# Side-chain edits in a minibinder for acyl carrier protein

The starting design is a helical minibinder of 88 residues that sits against a mostly helical face of acyl carrier protein from Eubacteriales. All structures and outcomes here are computed, and none has been tested experimentally.

Target sequence: MANGNERLSYKDIEDKFKELMVEYAIVTVPPEEINMDEKIENTFVNSILFIKIVVALETEFQFEFEDEDLNADSYTTLHDIVRYVENKIKSKGTL

Starting design: SEEELRELYSQIARRFRESSERSQRIIREFFEEFGGKEKVPAALLIVYEVYLRDPRVGERLARKLKRGIRRGIVGYDEIEEALEELNN

Binder helix 4 lays V57 and L61 against a nonpolar patch around target V55, while its R60, K64 and R71 pair with acidic target residues. Helix 3 reaches target E23, Y24, I48 and K52, and helix 5 meets target S47 and I48. Each variant is compared with the parent sequence, the best design at that point.

## The contact faces of helices 3 and 4

Should V57Y, R60Q and K64F be adopted, the target is predicted to be held more weakly. The variant has no reliable modelled placement. Tyrosine may crowd the valine's site between target Y24 and V55, and the other edits remove the charges that pair with target E58, but their effects cannot be separated.

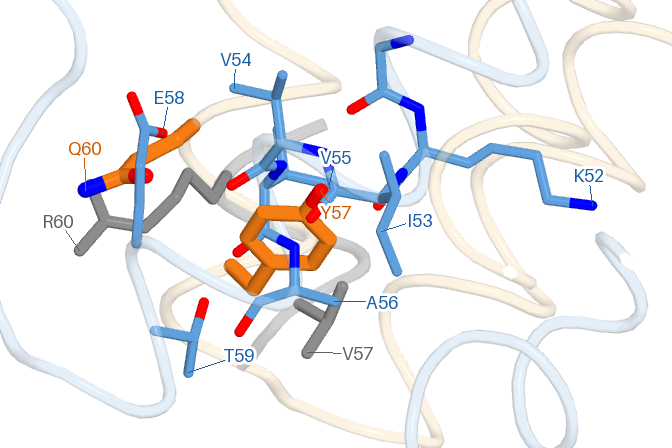
V57Y and R60Q are overlaid on the parent pose near target V55, E58 and T59, with old side chains gray, new ones orange and target residues blue. In every panel, a dashed line is a polar contact in that particular model; a bond that most other predictions lack is treated as absent in the text.

Provided V50I is present, the binder's hold is expected to loosen. Binder V50 rests against target Y24 and K52, possibly with no room for another carbon, though the isoleucine's position is uncertain.

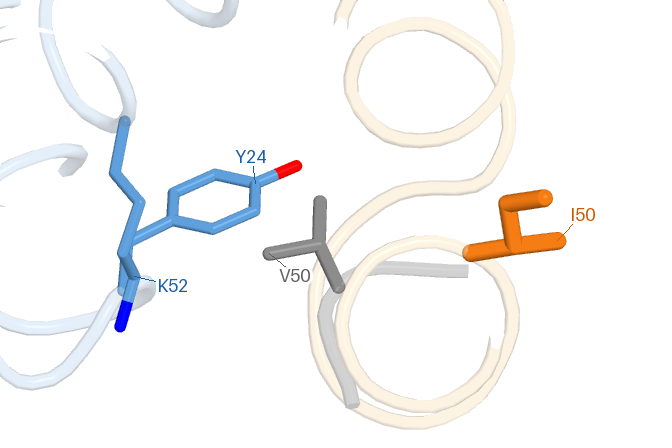
V50I is overlaid on the parent pose beside target Y24 and K52.

If the binder is given K64H, L65I and E78V, it is predicted to bind worse. In the parent sequence, these positions respectively form a salt bridge with target E58, graze target I48 and hydrogen-bond to target S47. Losing the polar links may matter, but no dependable complex emerges to show it.

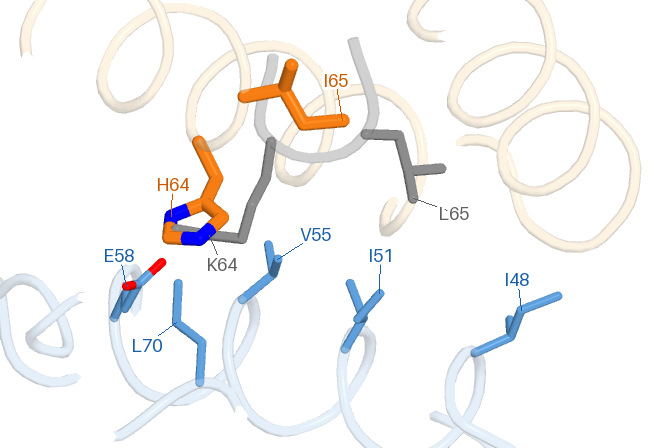
K64H and L65I are shown with target I48, I51, V55, E58 and L70.

It would seem that R53E leaves predicted affinity lower. Binder R53 lies against target E23 and Y24 and donates a hydrogen bond to the former's backbone. The new contacts are unresolved, but glutamate cannot donate that bond and may repel target E23.

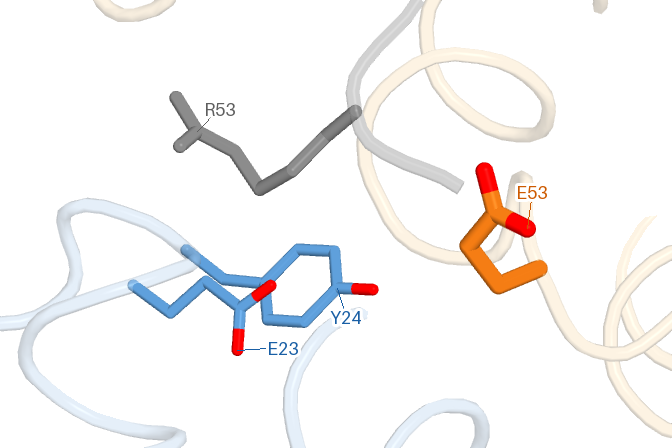
R53E is overlaid on the parent pose beside target E23 and Y24.

Should G68A be adopted, the modelled hold on the target is tighter. Glycine makes no persistent contact, whereas alanine brushes target I51, although binder R71 loses its salt bridge with target D67. Alanine's greater helix propensity may steady helix 4. G68A enters the parent sequence.

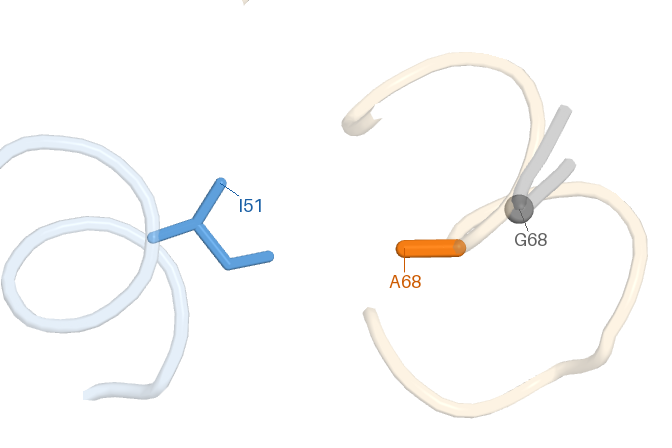
G68A is shown beside target I51.

## Around target I48 and away from the interface

Provided I46A is present, the computed hold loosens. Binder I46 only skims target I48 and K52, yet the alanine variant cannot be placed with confidence. The larger side chain may help support the binder's own packing.

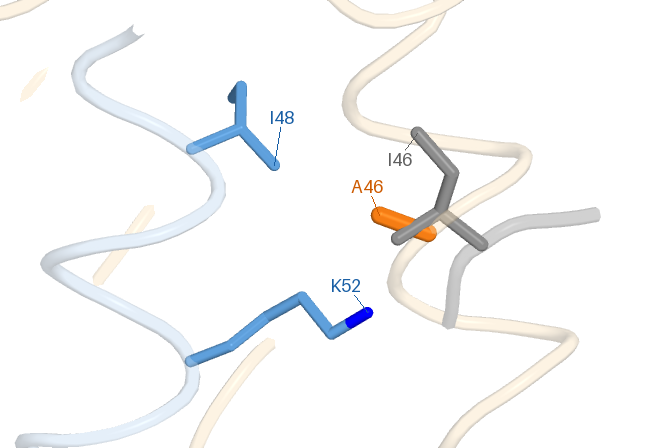
I46A is shown with target I48 and K52.

If the binder is given E18V, it is expected to bind better. This loop position has no lasting target contact before or after, so the contacts do not explain the gain. E18V is carried forward.

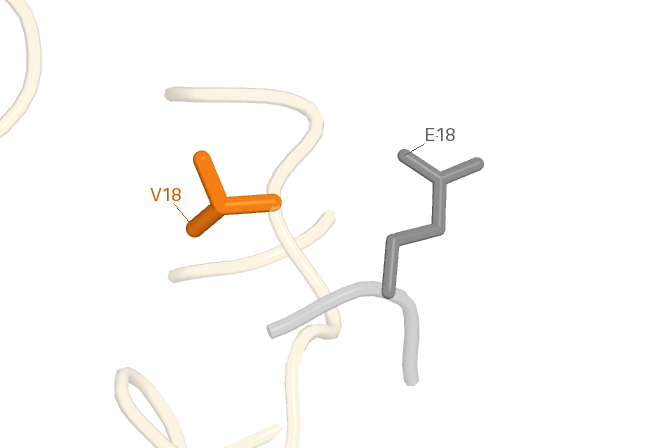
E18V is shown with the earlier binder overlaid on the new pose and no target residue nearby.

Together, E49P, L65A and R67L appear to leave predicted affinity far lower. The original residues respectively graze target K52, graze target I48 and pair with target D67; the variant has no trustworthy pose. Proline may disrupt helix 3 and leucine cannot keep the salt bridge, but no single cause is isolated.

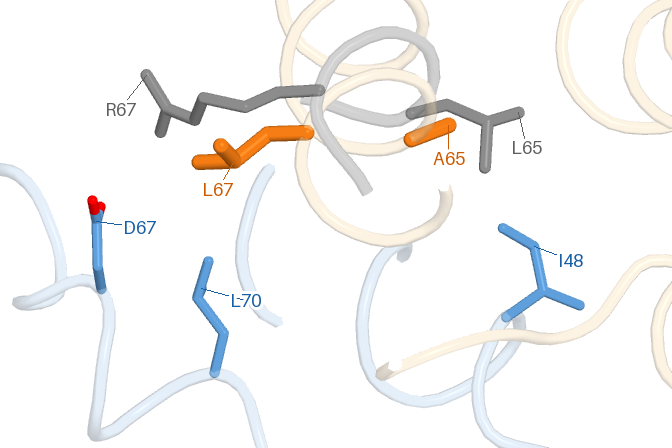
R67L and L65A are shown with target I48, D67 and L70.

Should I79F be adopted, a weaker hold is predicted. Both side chains lie against target I48. Binder L65 gains contact with target I51 while binder R53 loses its packing against target E23, suggesting that the ring shifts how the binder sits.

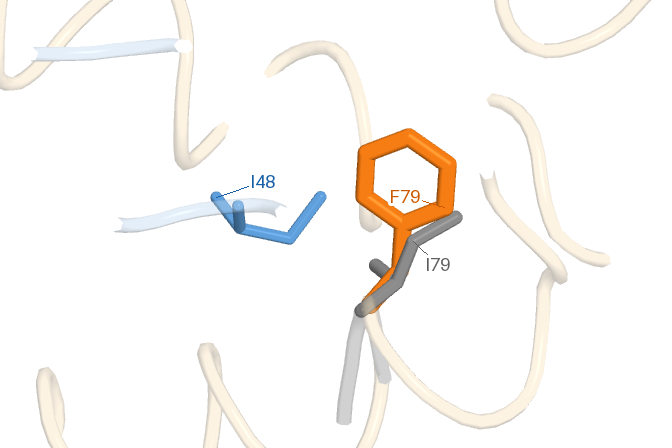
I79F is shown beside target I48.

## The rim of the interface

Provided A68W is present, the hold is expected to loosen. Tryptophan replaces a light touch on target I51 with fuller packing against target I51 and L70, and binder V50 and L61 also gain contacts. These additions do not explain the loss, though the bulky ring may strain the fit.

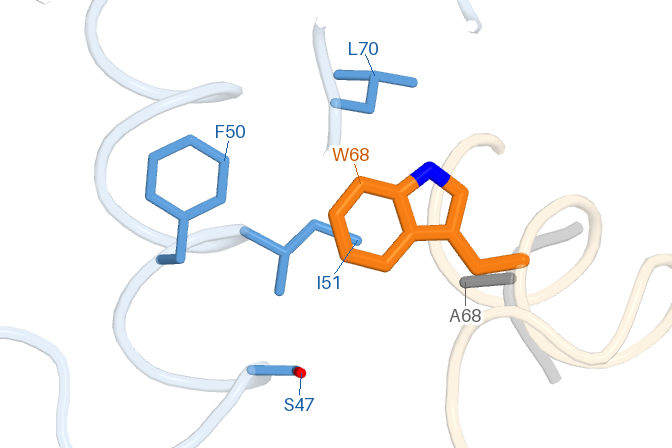
A68W is shown with target S47, F50, I51 and L70.

If the binder is given R53K, its predicted binding is about the same. Lysine keeps the backbone hydrogen bond to target E23 and the packing against target E23 and Y24. Alongside R53E, this suggests that the site suits a positively charged donor. The parent sequence is unchanged.

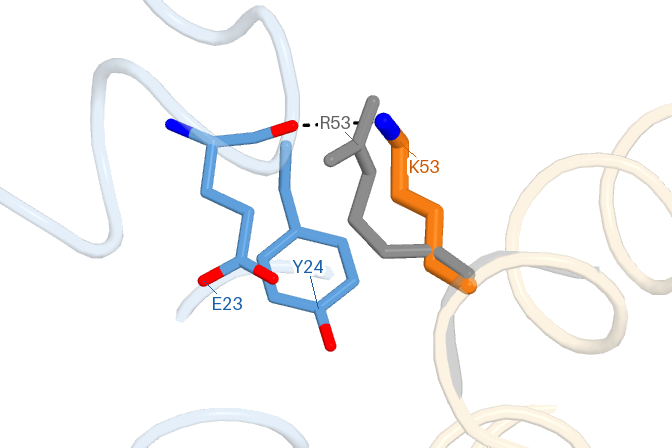
R53K is shown with target E23 and Y24.

It would seem that E85Y leaves computed affinity roughly where it was. Glutamate has no regular partner on the target, while tyrosine reaches target V45 and L49, and binder L65 settles against target I48. The extra packing brings no evident benefit, and the edit is not kept.

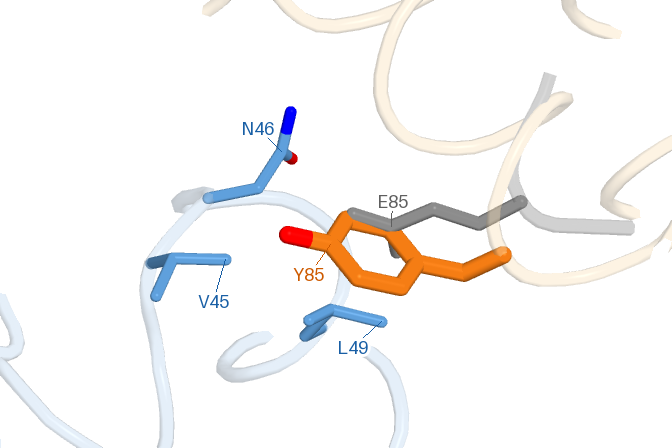
E85Y is shown with target V45, N46 and L49.

Should I46F be adopted, the target is predicted to be held far more weakly. Phenylalanine retains the contact with target I48 and, along with binder V50, gains one with target K52, so lost contacts are not the explanation. Since alanine also fares worse, the position may need a medium-sized side chain.

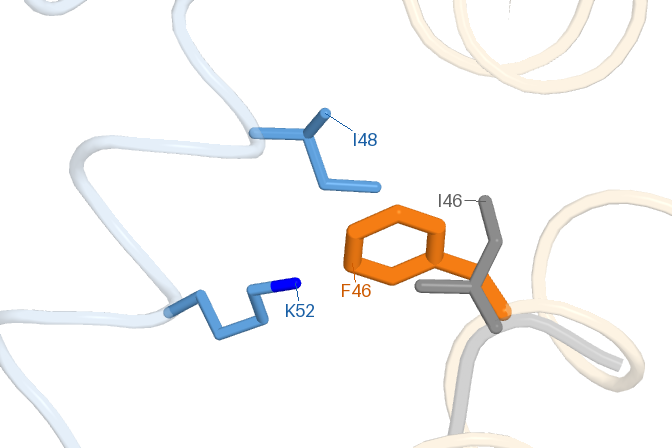
I46F is shown with target I48 and K52.

## Helix 4 over target V55

Provided R60W is present, the modelled hold loosens greatly. Arginine forms salt bridges with target E58 and E64 and a hydrogen bond to target T59. Tryptophan touches both glutamates and hydrogen-bonds to target E58, but it is uncharged, which probably accounts for much of the loss. Binder V57 also loses contact with target V55.

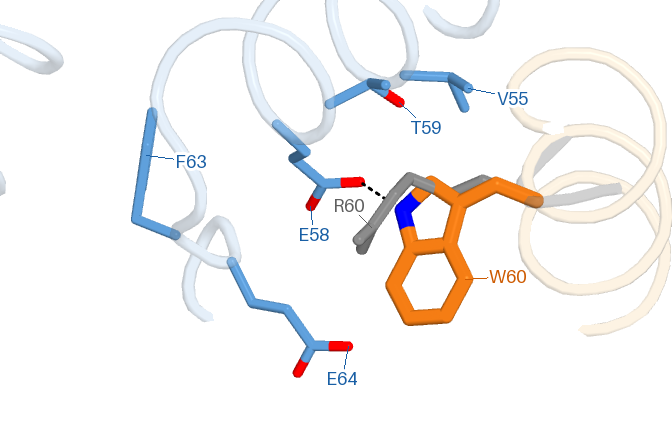
R60W is shown with target V55, E58, T59, F63 and E64.

If the binder is given K64Y, it is expected to bind far worse. Tyrosine keeps the packing against target V55 and L70 and adds target I51, but turns the salt bridge with target E58 into a hydrogen bond. Charge again appears to count for more than added surface.

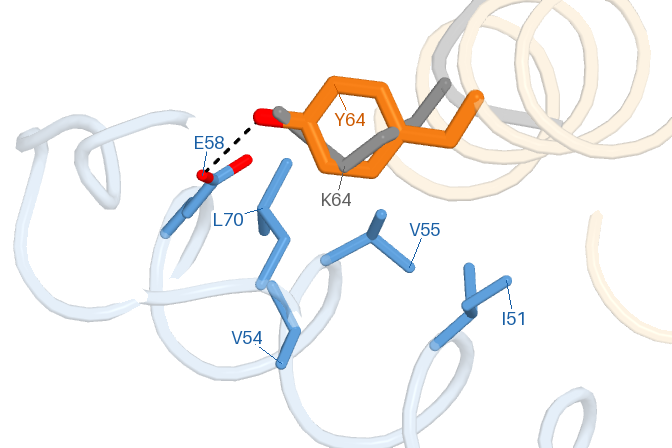
K64Y is shown with target I51, V54, V55, E58 and L70.

It would seem that L61R leaves predicted affinity far lower. Leucine nestles against target K52 and V55. The variant's placement is uncertain, but arginine would plausibly bury a charge in a nonpolar patch beside a target lysine.

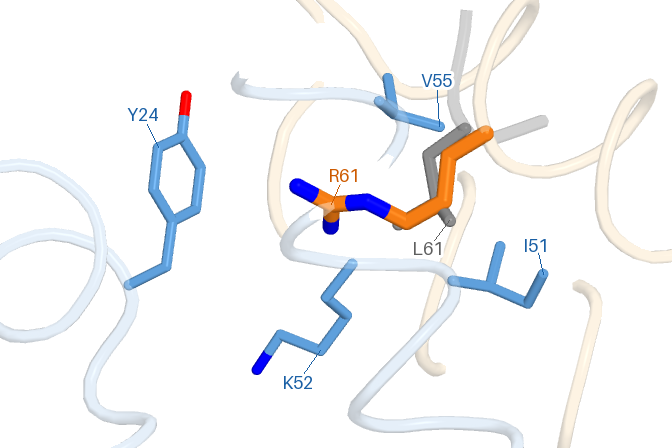
L61R is shown with target Y24, I51, K52 and V55.

## The binder's body and the contact at target E23

Should Y48F be adopted, a tighter hold is predicted. Neither ring makes sustained contact with the target. Removing the hydroxyl may suit the binder's own packing, but the interface offers no explanation. Y48F joins the parent sequence.

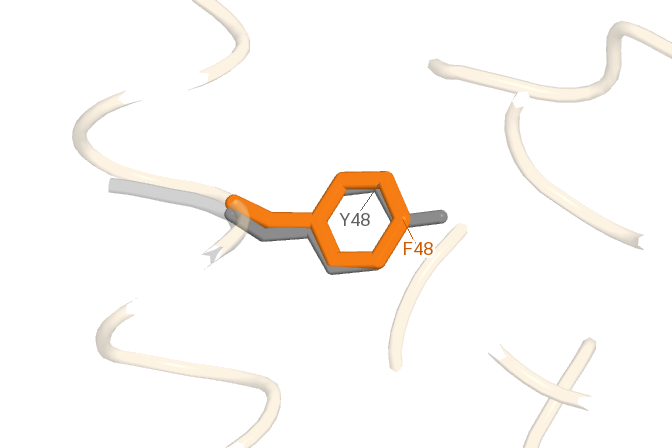
Y48F is shown with no target residue close enough to draw.

Provided I12V, K39F and R53K are present, the computed hold tightens, and all three are kept. Binder positions 12 and 39 have no steady target contact, and K53 preserves the arginine's interactions with target E23 and Y24. Binder V50 gains packing against target K52, as does binder L65 against target I48. R53K alone makes little difference in an earlier parent sequence, so the other edits may act indirectly, though neither is tested alone.

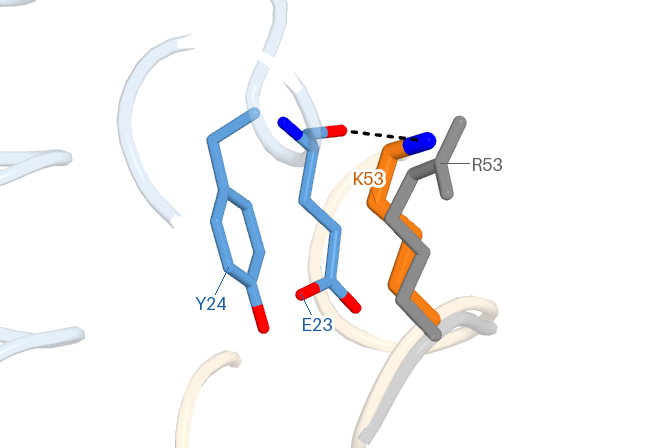
R53K is shown beside target E23 and Y24.

## The whole interface

The best design overall carries I12V, E18V, K39F, Y48F, R53K and G68A. Its interface is modelled with confidence, and it is predicted to bind far better than the starting design.

Final design: SEEELRELYSQVARRFRVSSERSQRIIREFFEEFGGKEFVPAALLIVFEVYLKDPRVGERLARKLKRAIRRGIVGYDEIEEALEELNN

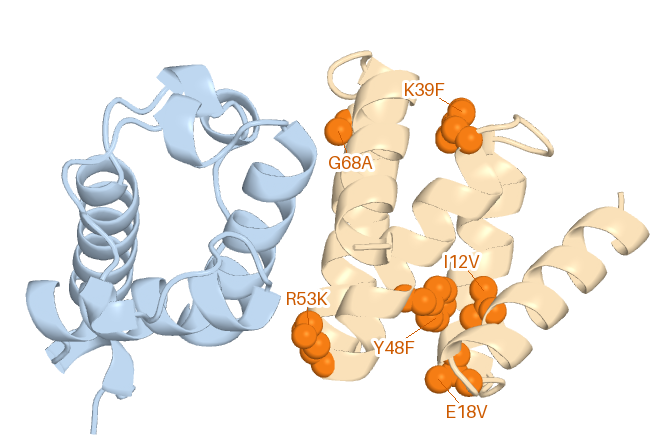
The final complex shows the target in pale blue, the binder in pale orange and the side chains that differ from the start as orange spheres.

The predictions favor aliphatic side chains over the target's nonpolar face: binder V50, V57 and L61 across target Y24, K52 and V55, and binder I46, L65, V74, I79 and A82 around target I48. Alanine fares better than glycine or tryptophan at binder position 68.

At the acidic border, they favor positive charge. Binder R60 and K64 pair with target E58, binder R67 and R71 pair with target D67, and either lysine or arginine at binder position 53 donates to the backbone of target E23. Binder E78 supplies hydrogen bonds to target S47.

They disfavor aromatic rings at binder positions 46, 60, 64, 68 and 79, a charged arginine at 61, an acid at 53, alanine at 46 and even isoleucine at 50. Added contact is a poor guide on this target, where the predicted gains come from preserving the interface chemistry while making a small edit at its edge and others away from it.